# A minibinder against the KH domain of hnRNP K-like protein 2

The target is a KH domain of heterogeneous nuclear RNP K-like protein 2 from Kluyveromyces lactis. The site is a mostly helical surface where hydrophobic side chains lie among polar and charged ones.

Target sequence: QVSQTLAIPKEFVGALLGVGGNRIANLRKFTKTKIVIGQDPTENGDRIFTVWGNDQKSVKLAQTML

Starting minibinder, 83 residues: SNPAEINGEIAELEGKMAPYTAKALKLMAKYHKARAELAAASGSTKEQRKIMRTIAKIWGKINKVMVKHNKPLERVEELEAQL

Predicted starting complex, target first:
Amino acid sequence: QVSQTLAIPKEFVGALLGVGGNRIANLRKFTKTKIVIGQDPTENGDRIFTVWGNDQKSVKLAQTML
Amino acid sequence: SNPAEINGEIAELEGKMAPYTAKALKLMAKYHKARAELAAASGSTKEQRKIMRTIAKIWGKINKVMVKHNKPLERVEELEAQL
């Protein structure tokens, strides 16, 4: 299992989630990854997204699309 | 259906999915370019809002492409479960 963390600026999080989480759900399926958003923002206000996948290809695709 | 027929259908569906992956990646390049432009626009609230609207529009297009990709993917997953 492969993982990656990404710091995403807070102003983009709503667009990535979509209404009722529909966009992030589509992204998880599209990339074949699990994506979890940390509860606590960083000092800069970023949110930490953690991505897990079965291989580096899937995780790299999700990283590219976040 | 037998395994050869199932694998044939999977291959056909995967061929339909590949263009959507390529289109999503092209749109993601535009998204990242717009994010870089947003970072460079510090000091102009009006320009930042304009760029944010562009970013939201690009995400709408990306989501539509993902929906199109994910529909045949659901069928592929159903077929794979039969193997």

The binder's first helix meets target Phe12, Phe30 and the stretch from Leu61 to Leu66. Its second covers target Ala15, Leu16 and the helical face from Arg23 to Phe30. All structures and changes in binding described here are computed, not measured. Each variant is built on and compared with the baseline, the best design so far.

## 1. p.Ala56Asp

Binder Ala56, on the second helix, has no stable contact with the target. The replacement enhances predicted affinity and enters the baseline. Asp56 forms a salt bridge and a backbone hydrogen bond with target Arg23, so the gain probably comes from giving that positive charge a partner.

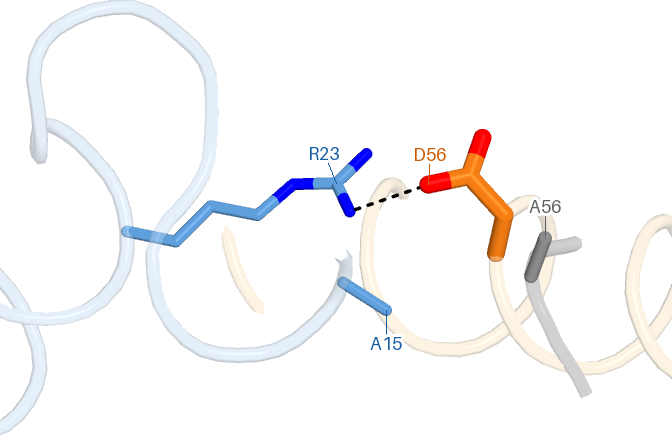
The p.Ala56Asp replacement, with the old side chain in gray, the new one in orange, and target Ala15 and Arg23 in blue. Here and below, any dashes link polar atoms that lie close in one sampled model; the description keeps to bonds found in a majority of the models.

## 2. p.Leu38Tyr

Binder Leu38, on the first helix, rests against target Phe12. This variant is expected to bind more strongly than the baseline and is carried forward. Tyr38 contacts target Glu11 as well as Phe12, while binder Trp59 picks up target Leu27. The broader aromatic side chain likely covers this patch better.

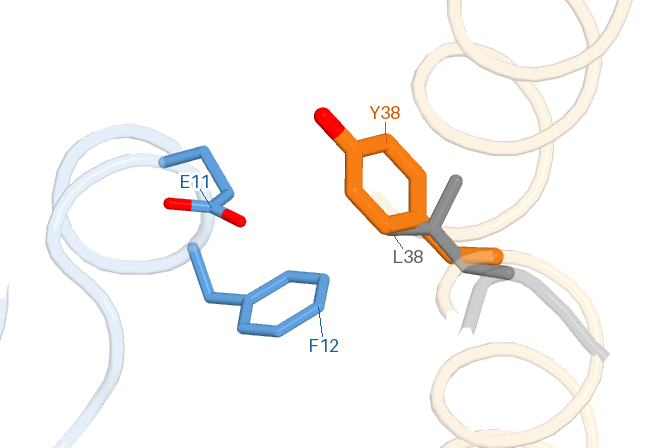
The p.Leu38Tyr replacement beside target Glu11 and Phe12.

## 3. p.Asn63Tyr

On the second helix, binder Asn63 lies against target Arg23 and hydrogen-bonds to Asn26. Following the replacement, modelled binding is reduced, so asparagine stays. Tyr63 touches target Asn22, Arg23 and Asn26 but loses the hydrogen bond. Binder Asn70 gains one to target Asn26, apparently without making up for a well-placed amide at position 63.

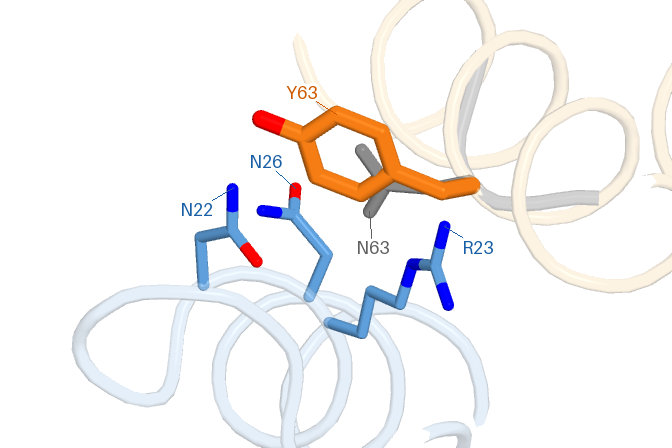
The p.Asn63Tyr replacement with target Asn22, Arg23 and Asn26.

## 4. p.Met28Ala + p.Leu73Asp

Binder Met28, on the first helix, contacts target Met65, while Leu73, on the second, grazes target Lys29 and Lys32. Together the replacements help predicted binding, and both are kept.

Ala28 still meets target Met65, and Asp73 forms a salt bridge with target Lys32. Binder Leu25 also gains contact with target Leu61, and binder Tyr31 with target Leu16 and Leu66. Alanine may let the first helix settle closer while aspartate complements a basic patch, but neither is tested alone, so the credit cannot be divided.

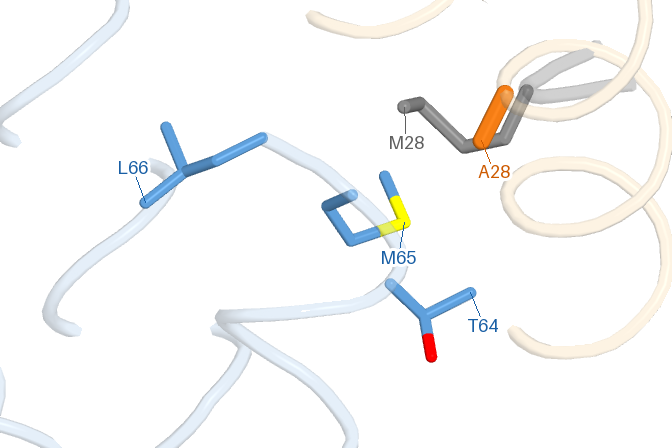
The p.Met28Ala replacement with target Thr64, Met65 and Leu66.

## 5. p.Tyr38Trp

Binder Tyr38 covers target Glu11 and Phe12. Tryptophan has no appreciable effect on predicted binding, and tyrosine remains. Trp38 touches the same residues, while binder Tyr31 loses target Leu16. A single ring seems sufficient here.

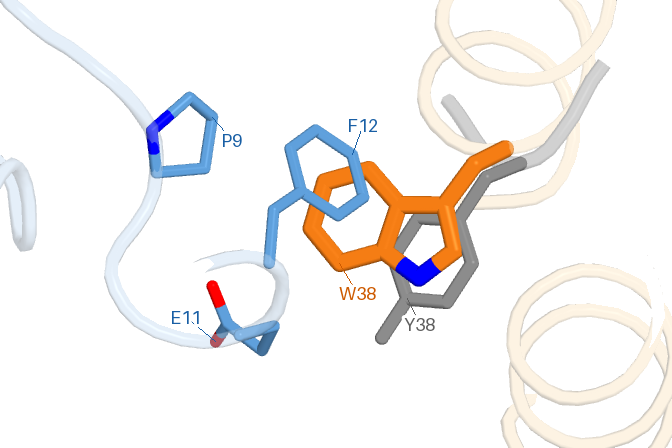
The p.Tyr38Trp replacement with target Pro9, Glu11 and Phe12.

## 6. p.Gly60Asp

Binder Gly60, on the second helix, only brushes target Arg23. The replacement is neutral for computed affinity and is not kept. Asp60 is just as marginally in contact, perhaps because binder Asp56 already engages that arginine.

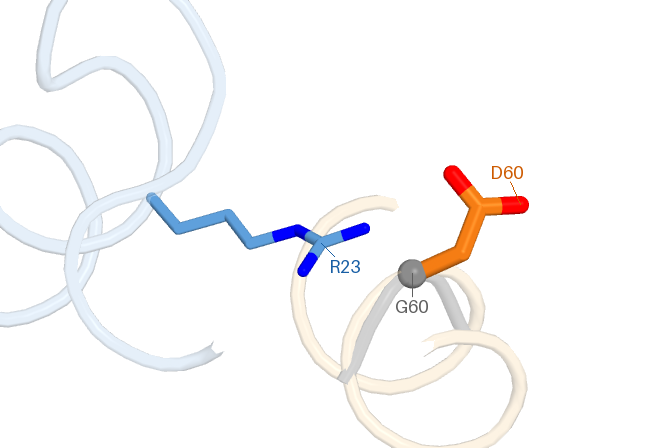
The p.Gly60Asp replacement near target Arg23.

## 7. p.Ala24Val

Binder Ala24, on the first helix, sits against target Phe30 and Met65. The variant is expected to bind on par with the baseline, which stands. Val24 keeps the same partners, so its extra bulk appears tolerated without being useful.

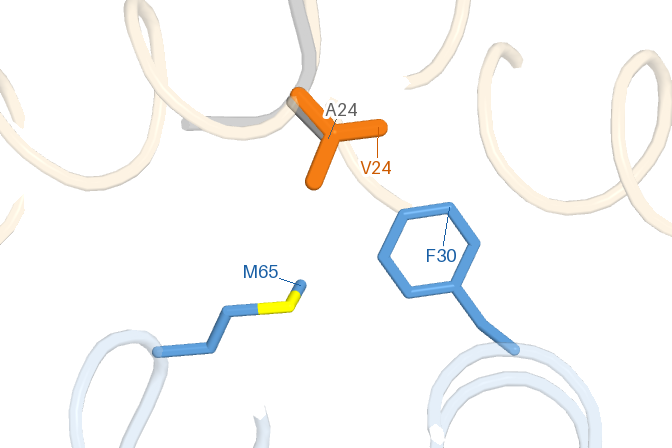
The p.Ala24Val replacement with target Phe30 and Met65.

## 8. p.Ala24Leu

The same binder alanine, against target Phe30 and Met65, now becomes leucine. Modelled binding is essentially unaltered, and alanine stays. Leu24 retains both partners, and binder Ile62 reaches target Met65, but binder Thr21 and Leu25 lose target Phe30 and Leu61, respectively. The packing seems merely to be redistributed.

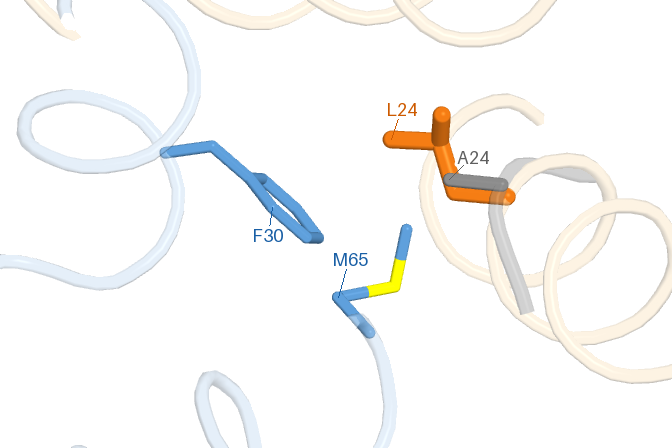
The p.Ala24Leu replacement with target Phe30 and Met65.

## 9. p.Met66Lys

Binder Met66, on the second helix, lies among target Asn26, Leu27 and Phe30. Lysine hurts predicted binding severely, and methionine is retained. Lys66 keeps those neighbours and adds a hydrogen bond to the backbone of target Arg23, but binder Tyr31 and Trp59 lose target Leu16 and Leu27, respectively. The likely cost is placing a charge in largely hydrophobic surroundings, where a hydrogen bond is poor compensation for the water it sheds.

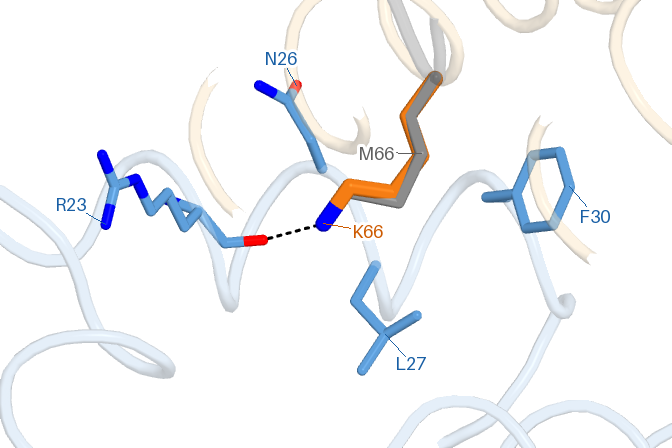
The p.Met66Lys replacement with target Arg23, Asn26, Leu27 and Phe30.

## 10. p.Asn70Ala

Binder Asn70, on the second helix, hydrogen-bonds to the backbone of target Asn26 and contacts Lys29 and Phe30. Alanine has no clear effect on predicted binding and is not adopted. Ala70 makes no lasting target contact, which suggests that the asparagine's interactions contribute little net binding energy.

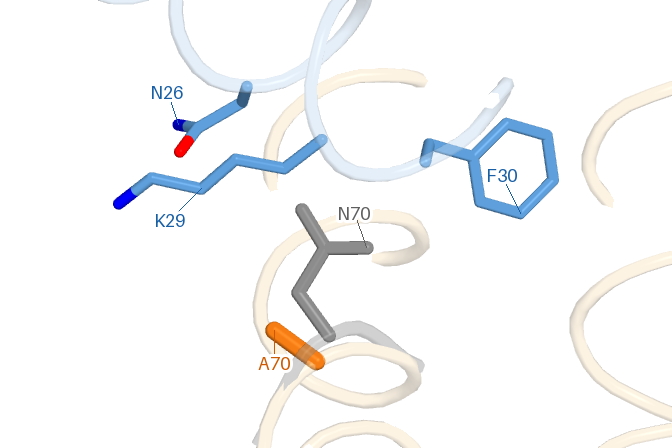
The p.Asn70Ala replacement with target Asn26, Lys29 and Phe30.

## 11. p.Thr21Ser

Binder Thr21, on the first helix, leans on target Phe30. The replacement is neutral for predicted affinity, so threonine stays. Ser21 only skims the ring, implying that the lost methyl group matters little.

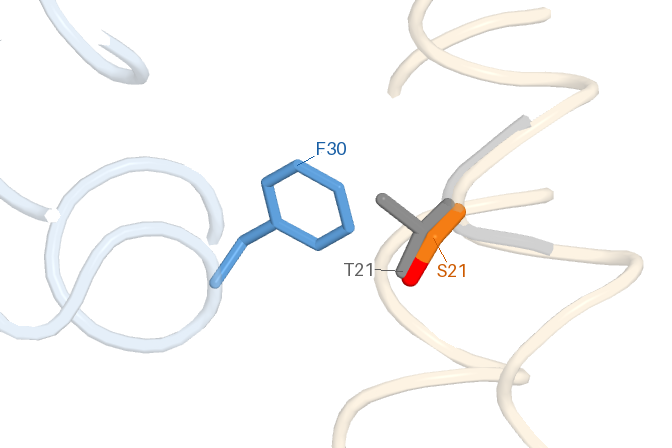
The p.Thr21Ser replacement beside target Phe30.

## 12. p.Arg35Asn + p.His69Trp

Binder Arg35, on the first helix, contacts target Phe12 and hydrogen-bonds to the Leu66 backbone. Binder His69, on the second, touches target Phe30. The variant is expected to match the baseline and is set aside.

Asn35 keeps target Phe12 without the hydrogen bond, and Trp69 spans target Phe30 and Lys32. Binder Ile62 gains target Met65, while binder Thr21, Leu25 and Tyr31 lose target Phe30, Leu61 and Leu16, respectively. Gains and losses may cancel, or each may be small.

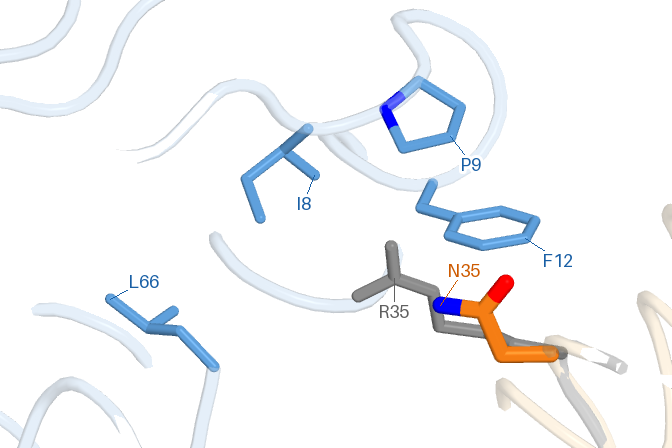
The p.Arg35Asn replacement with target Ile8, Pro9, Phe12 and Leu66.

## 13. p.Asp56Glu + p.Asn70Asp

Binder Asp56 pairs with target Arg23, and binder Asn70 meets target Asn26, Lys29 and Phe30. Following both replacements, computed binding is about the same, and neither is kept. Glu56 preserves the salt bridge and backbone hydrogen bond and, like binder Trp59, gains target Ala15. Asp70 has only glancing contact with target Asn26 and Lys29. Charge probably matters more than length at position 56.

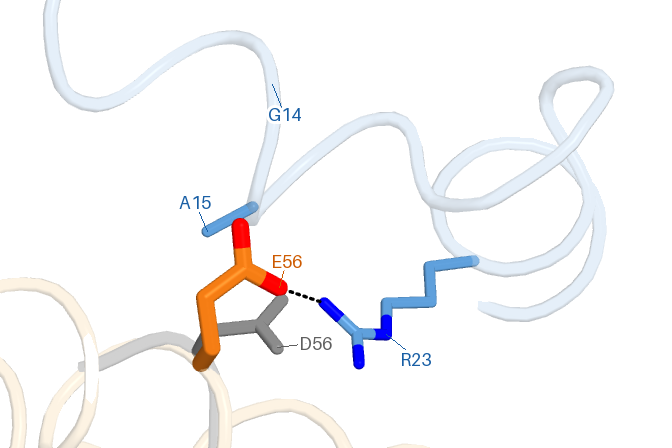
The p.Asp56Glu replacement with target Gly14, Ala15 and Arg23.

## 14. p.Met52Lys

Binder Met52, on the second helix, touches target Glu11 and Phe12. Lysine neither helps nor hurts predicted binding, so methionine remains. Lys52 keeps only target Glu11, without forming a salt bridge. Binder Trp59 gains target Ala15, and binder Tyr31 loses target Leu16. The acidic neighbour may make lysine easier to accommodate here than at position 66.

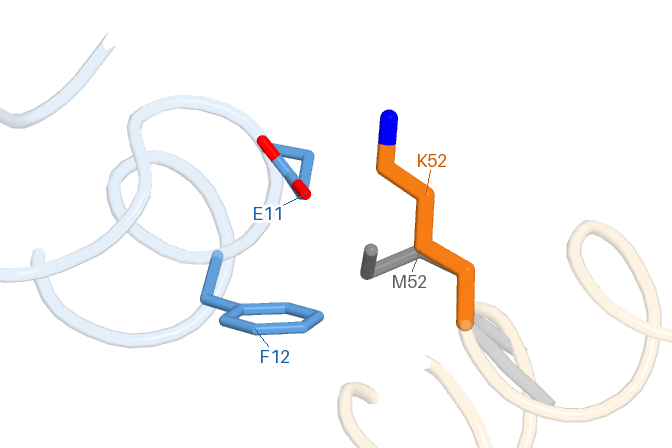
The p.Met52Lys replacement with target Glu11 and Phe12.

## 15. p.Met52Ile + p.Trp59Val

Binder Met52 contacts target Glu11 and Phe12, while Trp59, on the same helix, spans target Leu16, Arg23, Leu27 and Met65. The pair has no evident effect on modelled binding and is not carried forward.

Ile52 keeps both partners, Val59 reaches only target Ala15 and Leu16, and binder Thr21 and Leu25 lose target Phe30 and Leu61. The contacts do not explain why giving up so much packing costs so little.

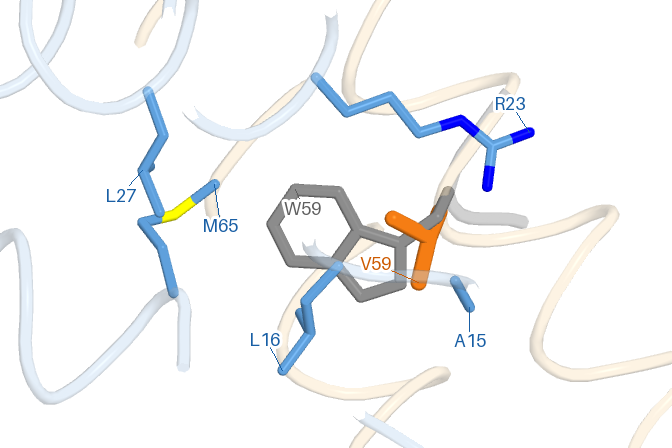
The p.Trp59Val replacement with target Ala15, Leu16, Arg23, Leu27 and Met65.

## 16. p.His32Phe + p.Glu77Ile

Binder His32, on the first helix, hydrogen-bonds to the backbone of target Thr64, and Glu77, on the second, forms a salt bridge with target Lys32. The combination is neutral for predicted affinity, leaving the baseline unchanged. Phe32 lies against target Thr64, Met65 and Leu66, while Ile77 hardly reaches target Lys32. New packing may offset the lost polar interactions, or binder Asp73 may be partner enough for that lysine.

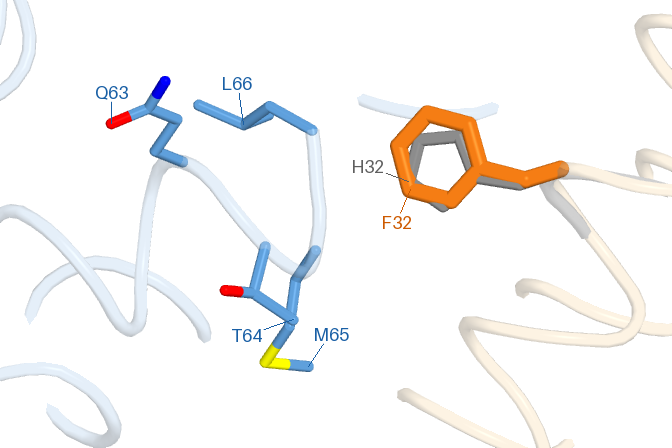
The p.His32Phe replacement with target Gln63, Thr64, Met65 and Leu66.

## The best design and what the target wants

The best design is variant 4, carrying p.Met28Ala + p.Leu38Tyr + p.Ala56Asp + p.Leu73Asp. It is predicted to bind far better than the start, and its interface is modelled with confidence.

Final sequence: SNPAEINGEIAELEGKMAPYTAKALKLAAKYHKARAEYAAASGSTKEQRKIMRTIDKIWGKINKVMVKHNKPDERVEELEAQL

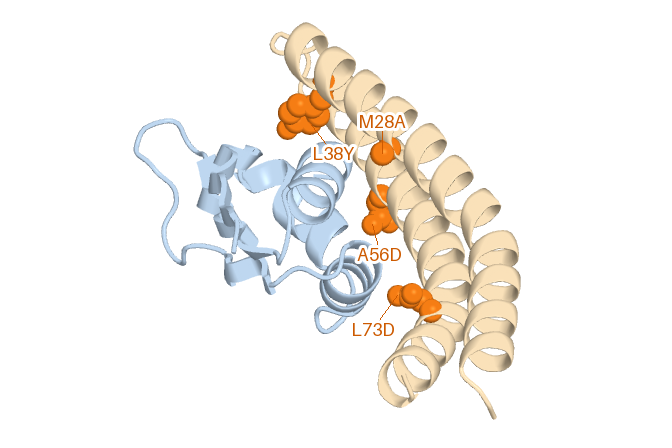
The final complex, with the target in pale blue, the binder in pale orange, and side chains that differ from the start as orange spheres.

The predictions favor a hydrophobic centre flanked by acidic residues. On the binder, that means methionine at 66 against target Leu27 and Phe30, an acid at 56 for target Arg23, an aromatic ring at 38 over target Glu11 and Phe12, and asparagine at 63 to hydrogen-bond with target Asn26. Alanine at 28 beside target Met65 and aspartate at 73 facing target Lys32 are favored as a pair.

Binder positions 21, 24, 52, 60 and 70 tolerate the replacements tried without predicted gain, as do 32, 35, 59, 69 and 77 within paired changes. The predictions argue against trading the amide at 63 for a bulky tyrosine and, most strongly, against putting a lysine's charge at 66.